# Shaping a nanobody against DndE

The surface this nanobody covers on DndE, a DNA sulfur modification protein from Halomonas, is mostly helical. It mixes nonpolar side chains with acidic glutamates and a few polar amides. Structures here are computed rather than measured, and every verdict on binding is a prediction drawn from the modeled interface.

The target sequence, possibly one domain of the protein: MLTDRKFSLTKKTEDRLKRAKQASGQSINQLANENFFLSLEKNFKVRLENLERPTMGTIKLDKSTWLGECQVVVEVALKNLYPSASPDEAAILWALHVESGI

The starting nanobody: QVQLQESGGGLVQAGGSLRLSCAASERNFRFLVAGWFRQAPGREREFLAQIDGRDGSTYYAESVKDRTTISRDNAKNTVYLEMNNLNADDTGIYFCAAVLLPLSPGGSAYLYWGQGTQVTVSS

Here is the predicted structure of the unmutated complex.
Amino acid sequence: MLTDRKFSLTKKTEDRLKRAKQASGQSINQLANENFFLSLEKNFKVRLENLERPTMGTIKLDKSTWLGECQVVVEVALKNLYPSASPDEAAILWALHVESGI
Amino acid sequence: QVQLQESGGGLVQAGGSLRLSCAASERNFRFLVAGWFRQAPGREREFLAQIDGRDGSTYYAESVKDRTTISRDNAKNTVYLEMNNLNADDTGIYFCAAVLLPLSPGGSAYLYWGQGTQVTVSS
Repeated sequence: MLTDRKFSLTKKTEDRLKRAKQASGQSINQLANENFFLSLEKNFKVRLENLERPTMGTIKLDKSTWLGECQVVVEVALKNLYPSASPDEAAILWALHVESGI
Repeated sequence: QVQLQESGGGLVQAGGSLRLSCAASERNFRFLVAGWFRQAPGREREFLAQIDGRDGSTYYAESVKDRTTISRDNAKNTVYLEMNNLNADDTGIYFCAAVLLPLSPGGSAYLYWGQGTQVTVSS
């Protein structure tokens, strides 16, 4: 599913959400989850054959820390959308989904 | 304040079936993603099934996929779980969880959990 290694948001997303955290007081992982769910509302989907690694941010957290109680819902959504993605590809796809929600 | 409400739990005979419902308390929300989970005493919460609120695609835990169906009725804002051929290992508290989006413009999507409904399988 998602990798057990630590992973990041895209650089663009990380920069945006740091500013949003400063303004609102919401945690960066709460903001990431909300934007991931908005990506689902938008019917966002990446063509896996065209997957390119974006510039990644510097905050690296494991999946349980990023996702919290949302972990199973998010991982199942990614598996349903991208059944052939490797764990490392799924982490990039997650980051792109969060980016699409901002 | 929106809430998820499970129903359809109770006592079921071994070999029988369960039919659970999960409804949002407010009609001004819709399901983006909904799932069913269960927890037996002394065990971790277990994923059973998930359905996409947009296209209706489903995903099932390997351990139950042969006897389980998740479905939805968007008009009633309700998600259903059916499970057949029950045994004692199916006893537990069944939870629904869903990502809900308010129908109002600019709303944010959030994950909600129901309080759970007890299912007890008698031998």

Residues are numbered sequentially along each chain, not by an antibody scheme. CDR1, CDR2 and CDR3 are the nanobody's binding loops. Each round mutates the best design so far and is compared with it.

## Round 1

Q: What do L32A in CDR1 and S57R in CDR2 do together?

A: They are predicted to hurt badly and are dropped. Binder L32 originally rests against target E41, and binder S57 hydrogen-bonds to target N80. The variant cannot be placed reliably, so its contacts are unknown and neither mutation can be singled out.

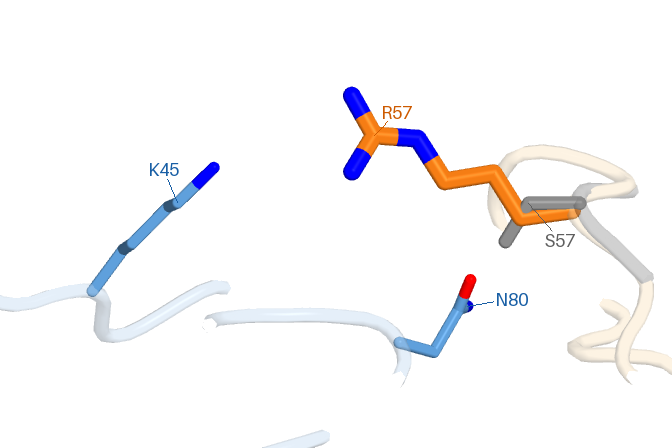
S57R laid onto the earlier pose near target K45 and N80, with the old side chain gray, the new one orange and target residues blue. In every panel, a dashed line is a polar contact in that particular model; the description keeps to bonds found in a majority of the models.

## Round 2

Q: How does Y110R, an aromatic-to-charged swap in CDR3, fare?

A: It is expected to help and is kept. The tyrosine lies against target E34, whereas the arginine finds no lasting partner. Elsewhere, binder S108 gains a hydrogen bond to target Q26, while binder R54 loses those to target L40 and N43. Positive charge may suit this acidic surface, but no direct contact of the arginine explains the gain.

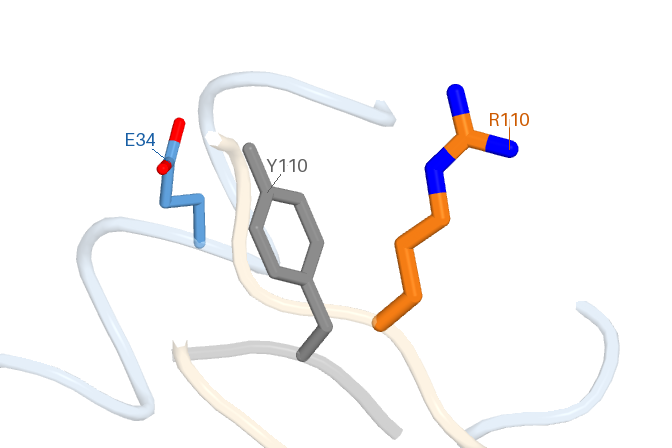
Y110R beside target E34.

## Round 3

Q: What follows from L111P, next door in CDR3?

A: The calculation strongly disfavors it, so leucine stays. That leucine sits against target E69 and C70, and with proline no dependable pose emerges. Proline restricts the backbone, which might matter in this version of the loop, but the cause is uncertain.

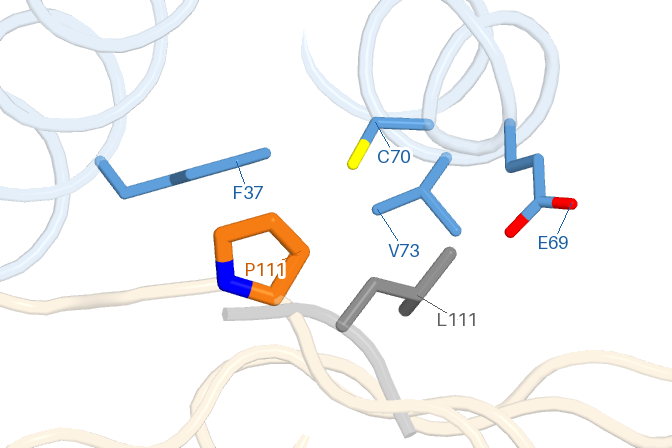
L111P with target F37, E69, C70 and V73.

## Round 4

Q: What comes of enlarging a CDR1 side chain with V33W?

A: The variant is predicted to bind more tightly and is carried forward. Tryptophan meets the same target residues as valine, F37 and V73, and its broad ring probably covers this nonpolar patch more fully. Binder Q50 also leaves target V73 and V76 to hydrogen-bond with N80.

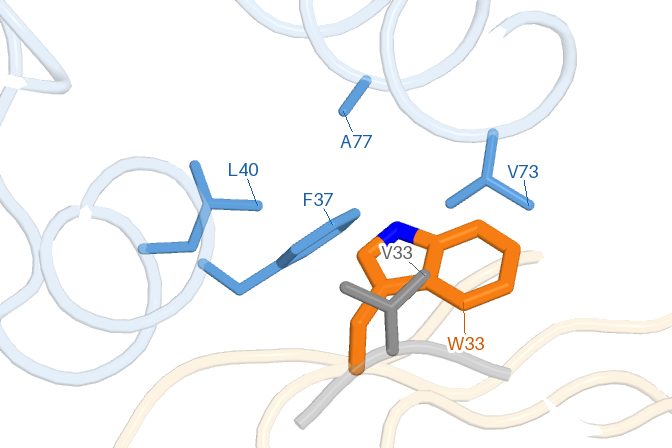
V33W among target F37, L40, V73 and A77.

## Round 5

Q: And L101E, which adds an acid to CDR3?

A: A large predicted loss rules it out. The leucine only grazes target E34 and L38, yet the glutamate variant has no trustworthy pose. A negative charge is plausibly unwelcome between another acid and a nonpolar side chain.

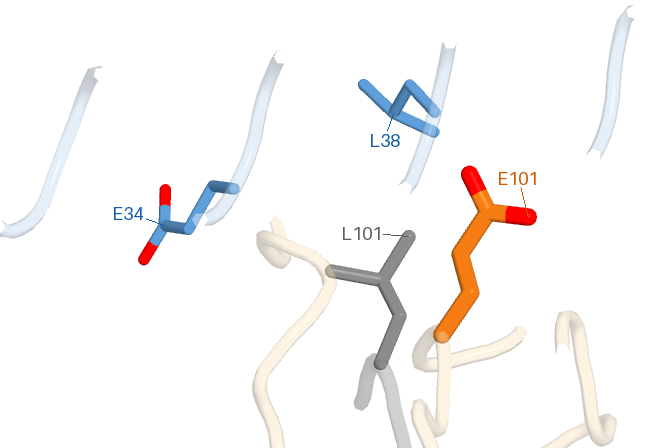
L101E near target E34 and L38.

## Round 6

Q: How does Y59R in CDR2 combine with L101G in CDR3?

A: The pair comes out far behind in the prediction and is discarded. Binder R59 keeps the tyrosine's contact with target N80 but brings positive charge near target K45. Binder G101 loses the leucine's light contacts, and binder A109 loses a backbone hydrogen bond to target E34. Repulsion, a looser CDR3 or both could be responsible.

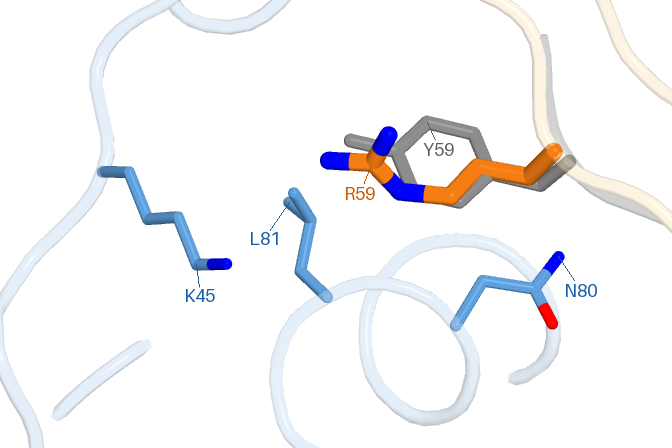
Y59R with target K45, N80 and L81.

## Round 7

Q: What happens when Q50T shortens a polar side chain in CDR2?

A: Predicted binding is much weaker, and glutamine stays. It hydrogen-bonds to target N80, whereas threonine merely brushes V76 and N80, apparently too short to make that bond. Binder W33 also loses contact with target F37.

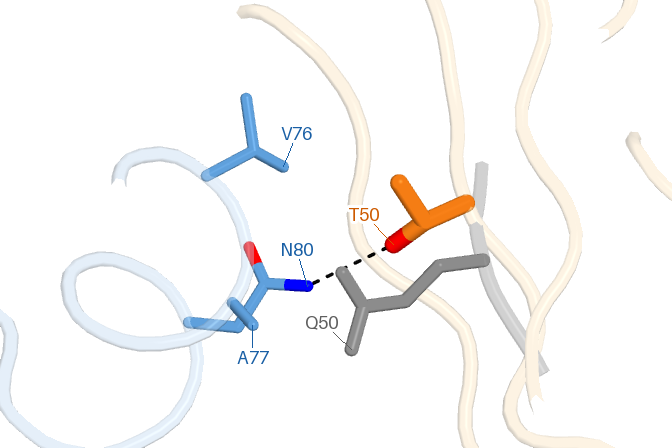
Q50T facing target V76, A77 and N80.

## Round 8

Q: What about the aromatic mutations Q50Y in CDR2 and L111W in CDR3?

A: Together they are expected to hurt greatly and are not kept. Binder Y50 trades the hydrogen bond to target N80 for contact with V73 and V76. Binder W111 meets target F37 and C70, where leucine meets C70 and V73. The pose shifts, and binder L32 leaves target F37 and L38. The added bulk may unseat the nanobody, though neither ring is tested alone.

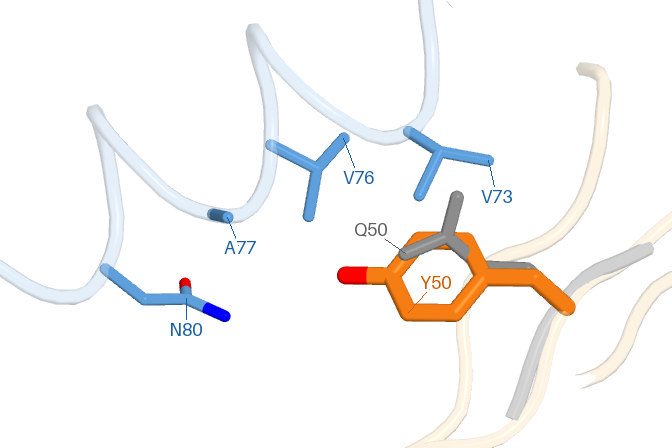
Q50Y with target V73, V76, A77 and N80, the old binder laid onto the new pose.

## Round 9

Q: How does L111P behave now that the binder carries W33?

A: The prediction is essentially unchanged, and leucine is retained. Proline sits against target E69 and C70, in place of leucine's C70 and V73. The contrast with round 3 suggests that W33 steadies the interface enough to tolerate it: a mutation's effect depends on its background.

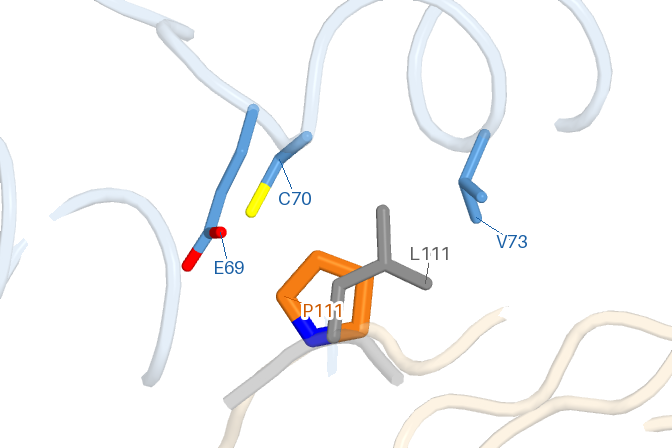
L111P with target E69, C70 and V73.

## Round 10

Q: What does adding a side chain to CDR3 with G107L do?

A: It comes out about level in the prediction and is left aside. The glycine skims target E34, and the leucine makes no consistent contact, so its extra nonpolar surface seems to go unused.

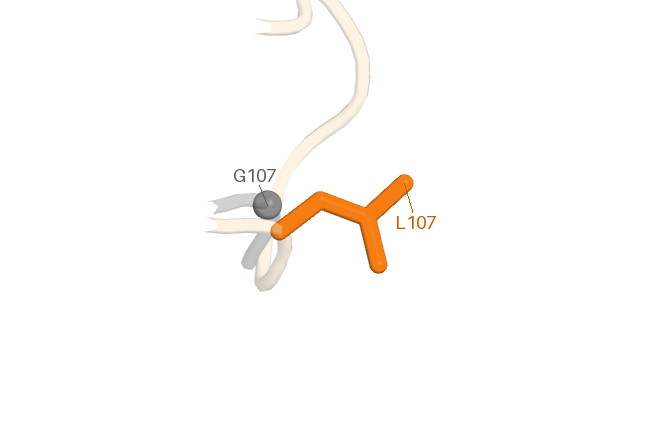
G107L, with no target residue close enough to be drawn.

## Round 11

Q: Where do W33I in CDR1 and S108N in CDR3 lead?

A: They lead to a predicted loss, and both are dropped. Binder I33 keeps target V73 but exchanges F37 for L40. Binder N108 leans on target E34, giving up serine's hydrogen bond to Q26. The pose also shifts. Losing the ring's coverage would fit round 4, but either mutation could contribute.

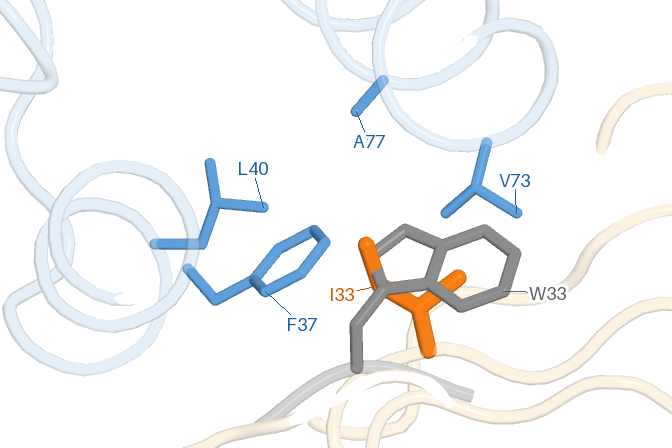
W33I among target F37, L40, V73 and A77.

## Round 12

Q: What is the effect of replacing two CDR2 aspartates through D52I and D55N?

A: The calculation favors the pair, and both are kept. Binder I52 extends the aspartate's contact with target L40 to include E41. Where binder D55 only grazes target N43, N55 hydrogen-bonds to it and to the backbone of L40 and E41. Asparagine can donate hydrogen bonds that aspartate cannot, and removing acids near target E41 probably eases repulsion. The credit cannot be divided.

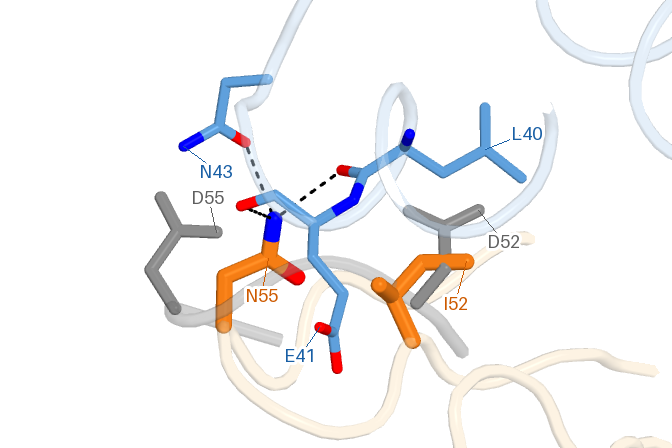
D52I and D55N with target L40, E41 and N43.

## Round 13

Q: How does the conservative CDR2 mutation S57T compare?

A: There is no clear predicted change, so serine stays. Both side chains just brush target N43. Binder Y59 gains target L81 while the binder's framework F37 loses target V72, perhaps an even trade.

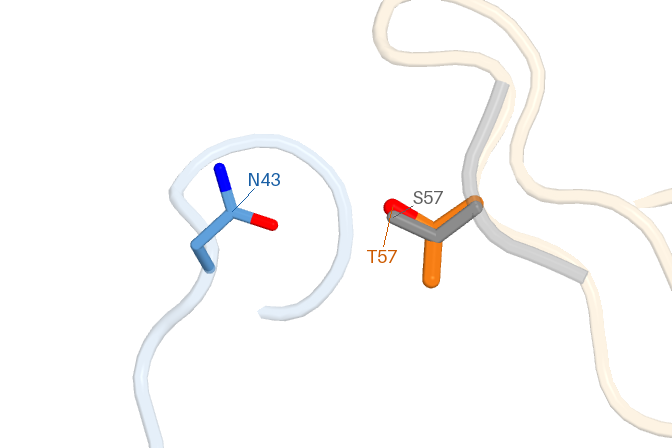
S57T near target N43.

## Round 14

Q: What results from pairing R30L in CDR1 with S57R in CDR2?

A: This variant is predicted to bind more weakly and is set aside. Binder R30 forms a salt bridge with target E41, which leucine cannot, although binder R54 picks one up. Binder R57 skims target N43, as serine does, but also the positively charged K45. Binder N55 loses its hydrogen bond to the backbone of target L40. Either mutation may be at fault.

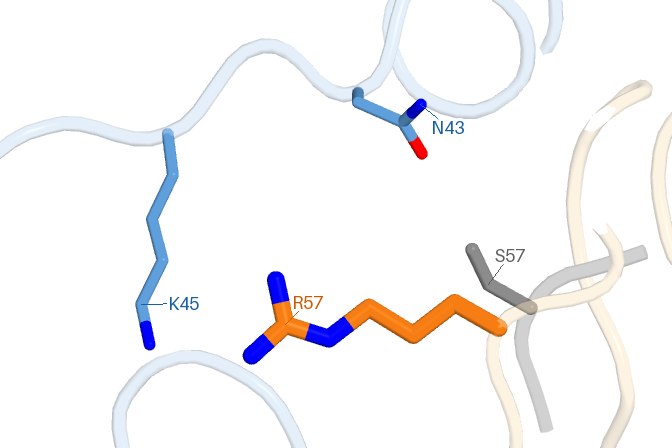
S57R near target N43 and K45.

## Round 15

Q: What does I52W in CDR2 bring?

A: It brings a large predicted loss, so isoleucine remains. Tryptophan keeps contact with target L40 but not E41. Binder R54 also loses its hold on target E41, and binder Q50 its hydrogen bond to target N80. The ring seems too bulky to let its neighbors settle.

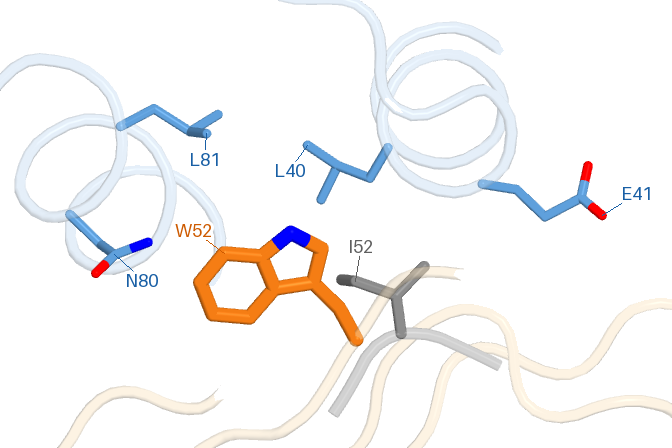
I52W with target L40, E41, N80 and L81.

## Round 16

Q: How do Y59W in CDR2 and G107L in CDR3 fare together?

A: The calculation shows no real preference, and neither is adopted. Binder W59 adds target L81 to the tyrosine's contact with N80, while binder L107 only grazes target Q26 and E34. Binder R54 loses a backbone hydrogen bond to target E41, so gains and losses may cancel.

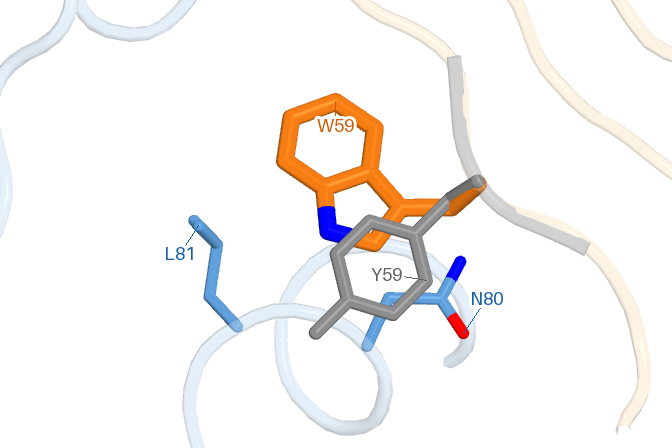
Y59W with target N80 and L81.

## The resulting design

The best design overall comes from round 12. It carries V33W, D52I, D55N and Y110R, has a confidently modeled interface, and is predicted to bind far more tightly than the start.

Its sequence: QVQLQESGGGLVQAGGSLRLSCAASERNFRFLWAGWFRQAPGREREFLAQIIGRNGSTYYAESVKDRTTISRDNAKNTVYLEMNNLNADDTGIYFCAAVLLPLSPGGSARLYWGQGTQVTVSS

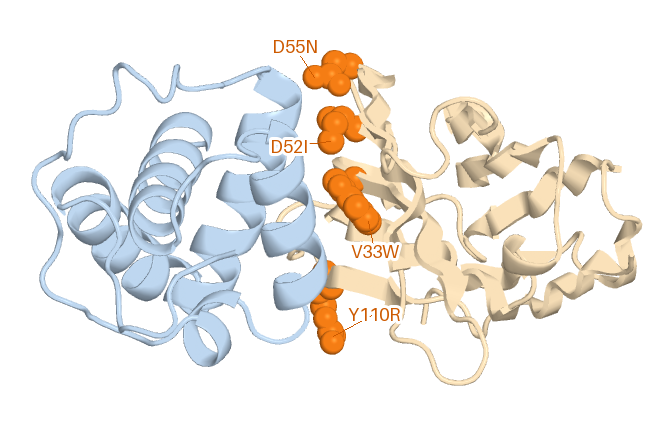
The final complex, with the target pale blue, the binder pale orange and side chains that differ from the start as orange spheres.

## What this target wants

The predictions favor nonpolar coverage of target F37, V72, V73 and V76. A large aromatic at binder position 33 suits this patch, supported by the binder's L32, V99, L111 and framework F37 and F47.

Around it, they favor well-placed polar groups. Binder Q50 reaches target N80, and the uncharged binder pair I52 and N55 fits against target L40, E41 and N43. Binder R30 forms a salt bridge with target E41, and in the final model binder R110 forms one with target E69. Binder positions 57 and 107 tolerate the threonine and leucine tried there, without predicted gain.

The predictions disfavor an acid at binder position 101, tryptophan at 52 and a shortened side chain at 50. Arginine near target K45, at binder position 57 or 59, is also suspect, though it appears only alongside other mutations.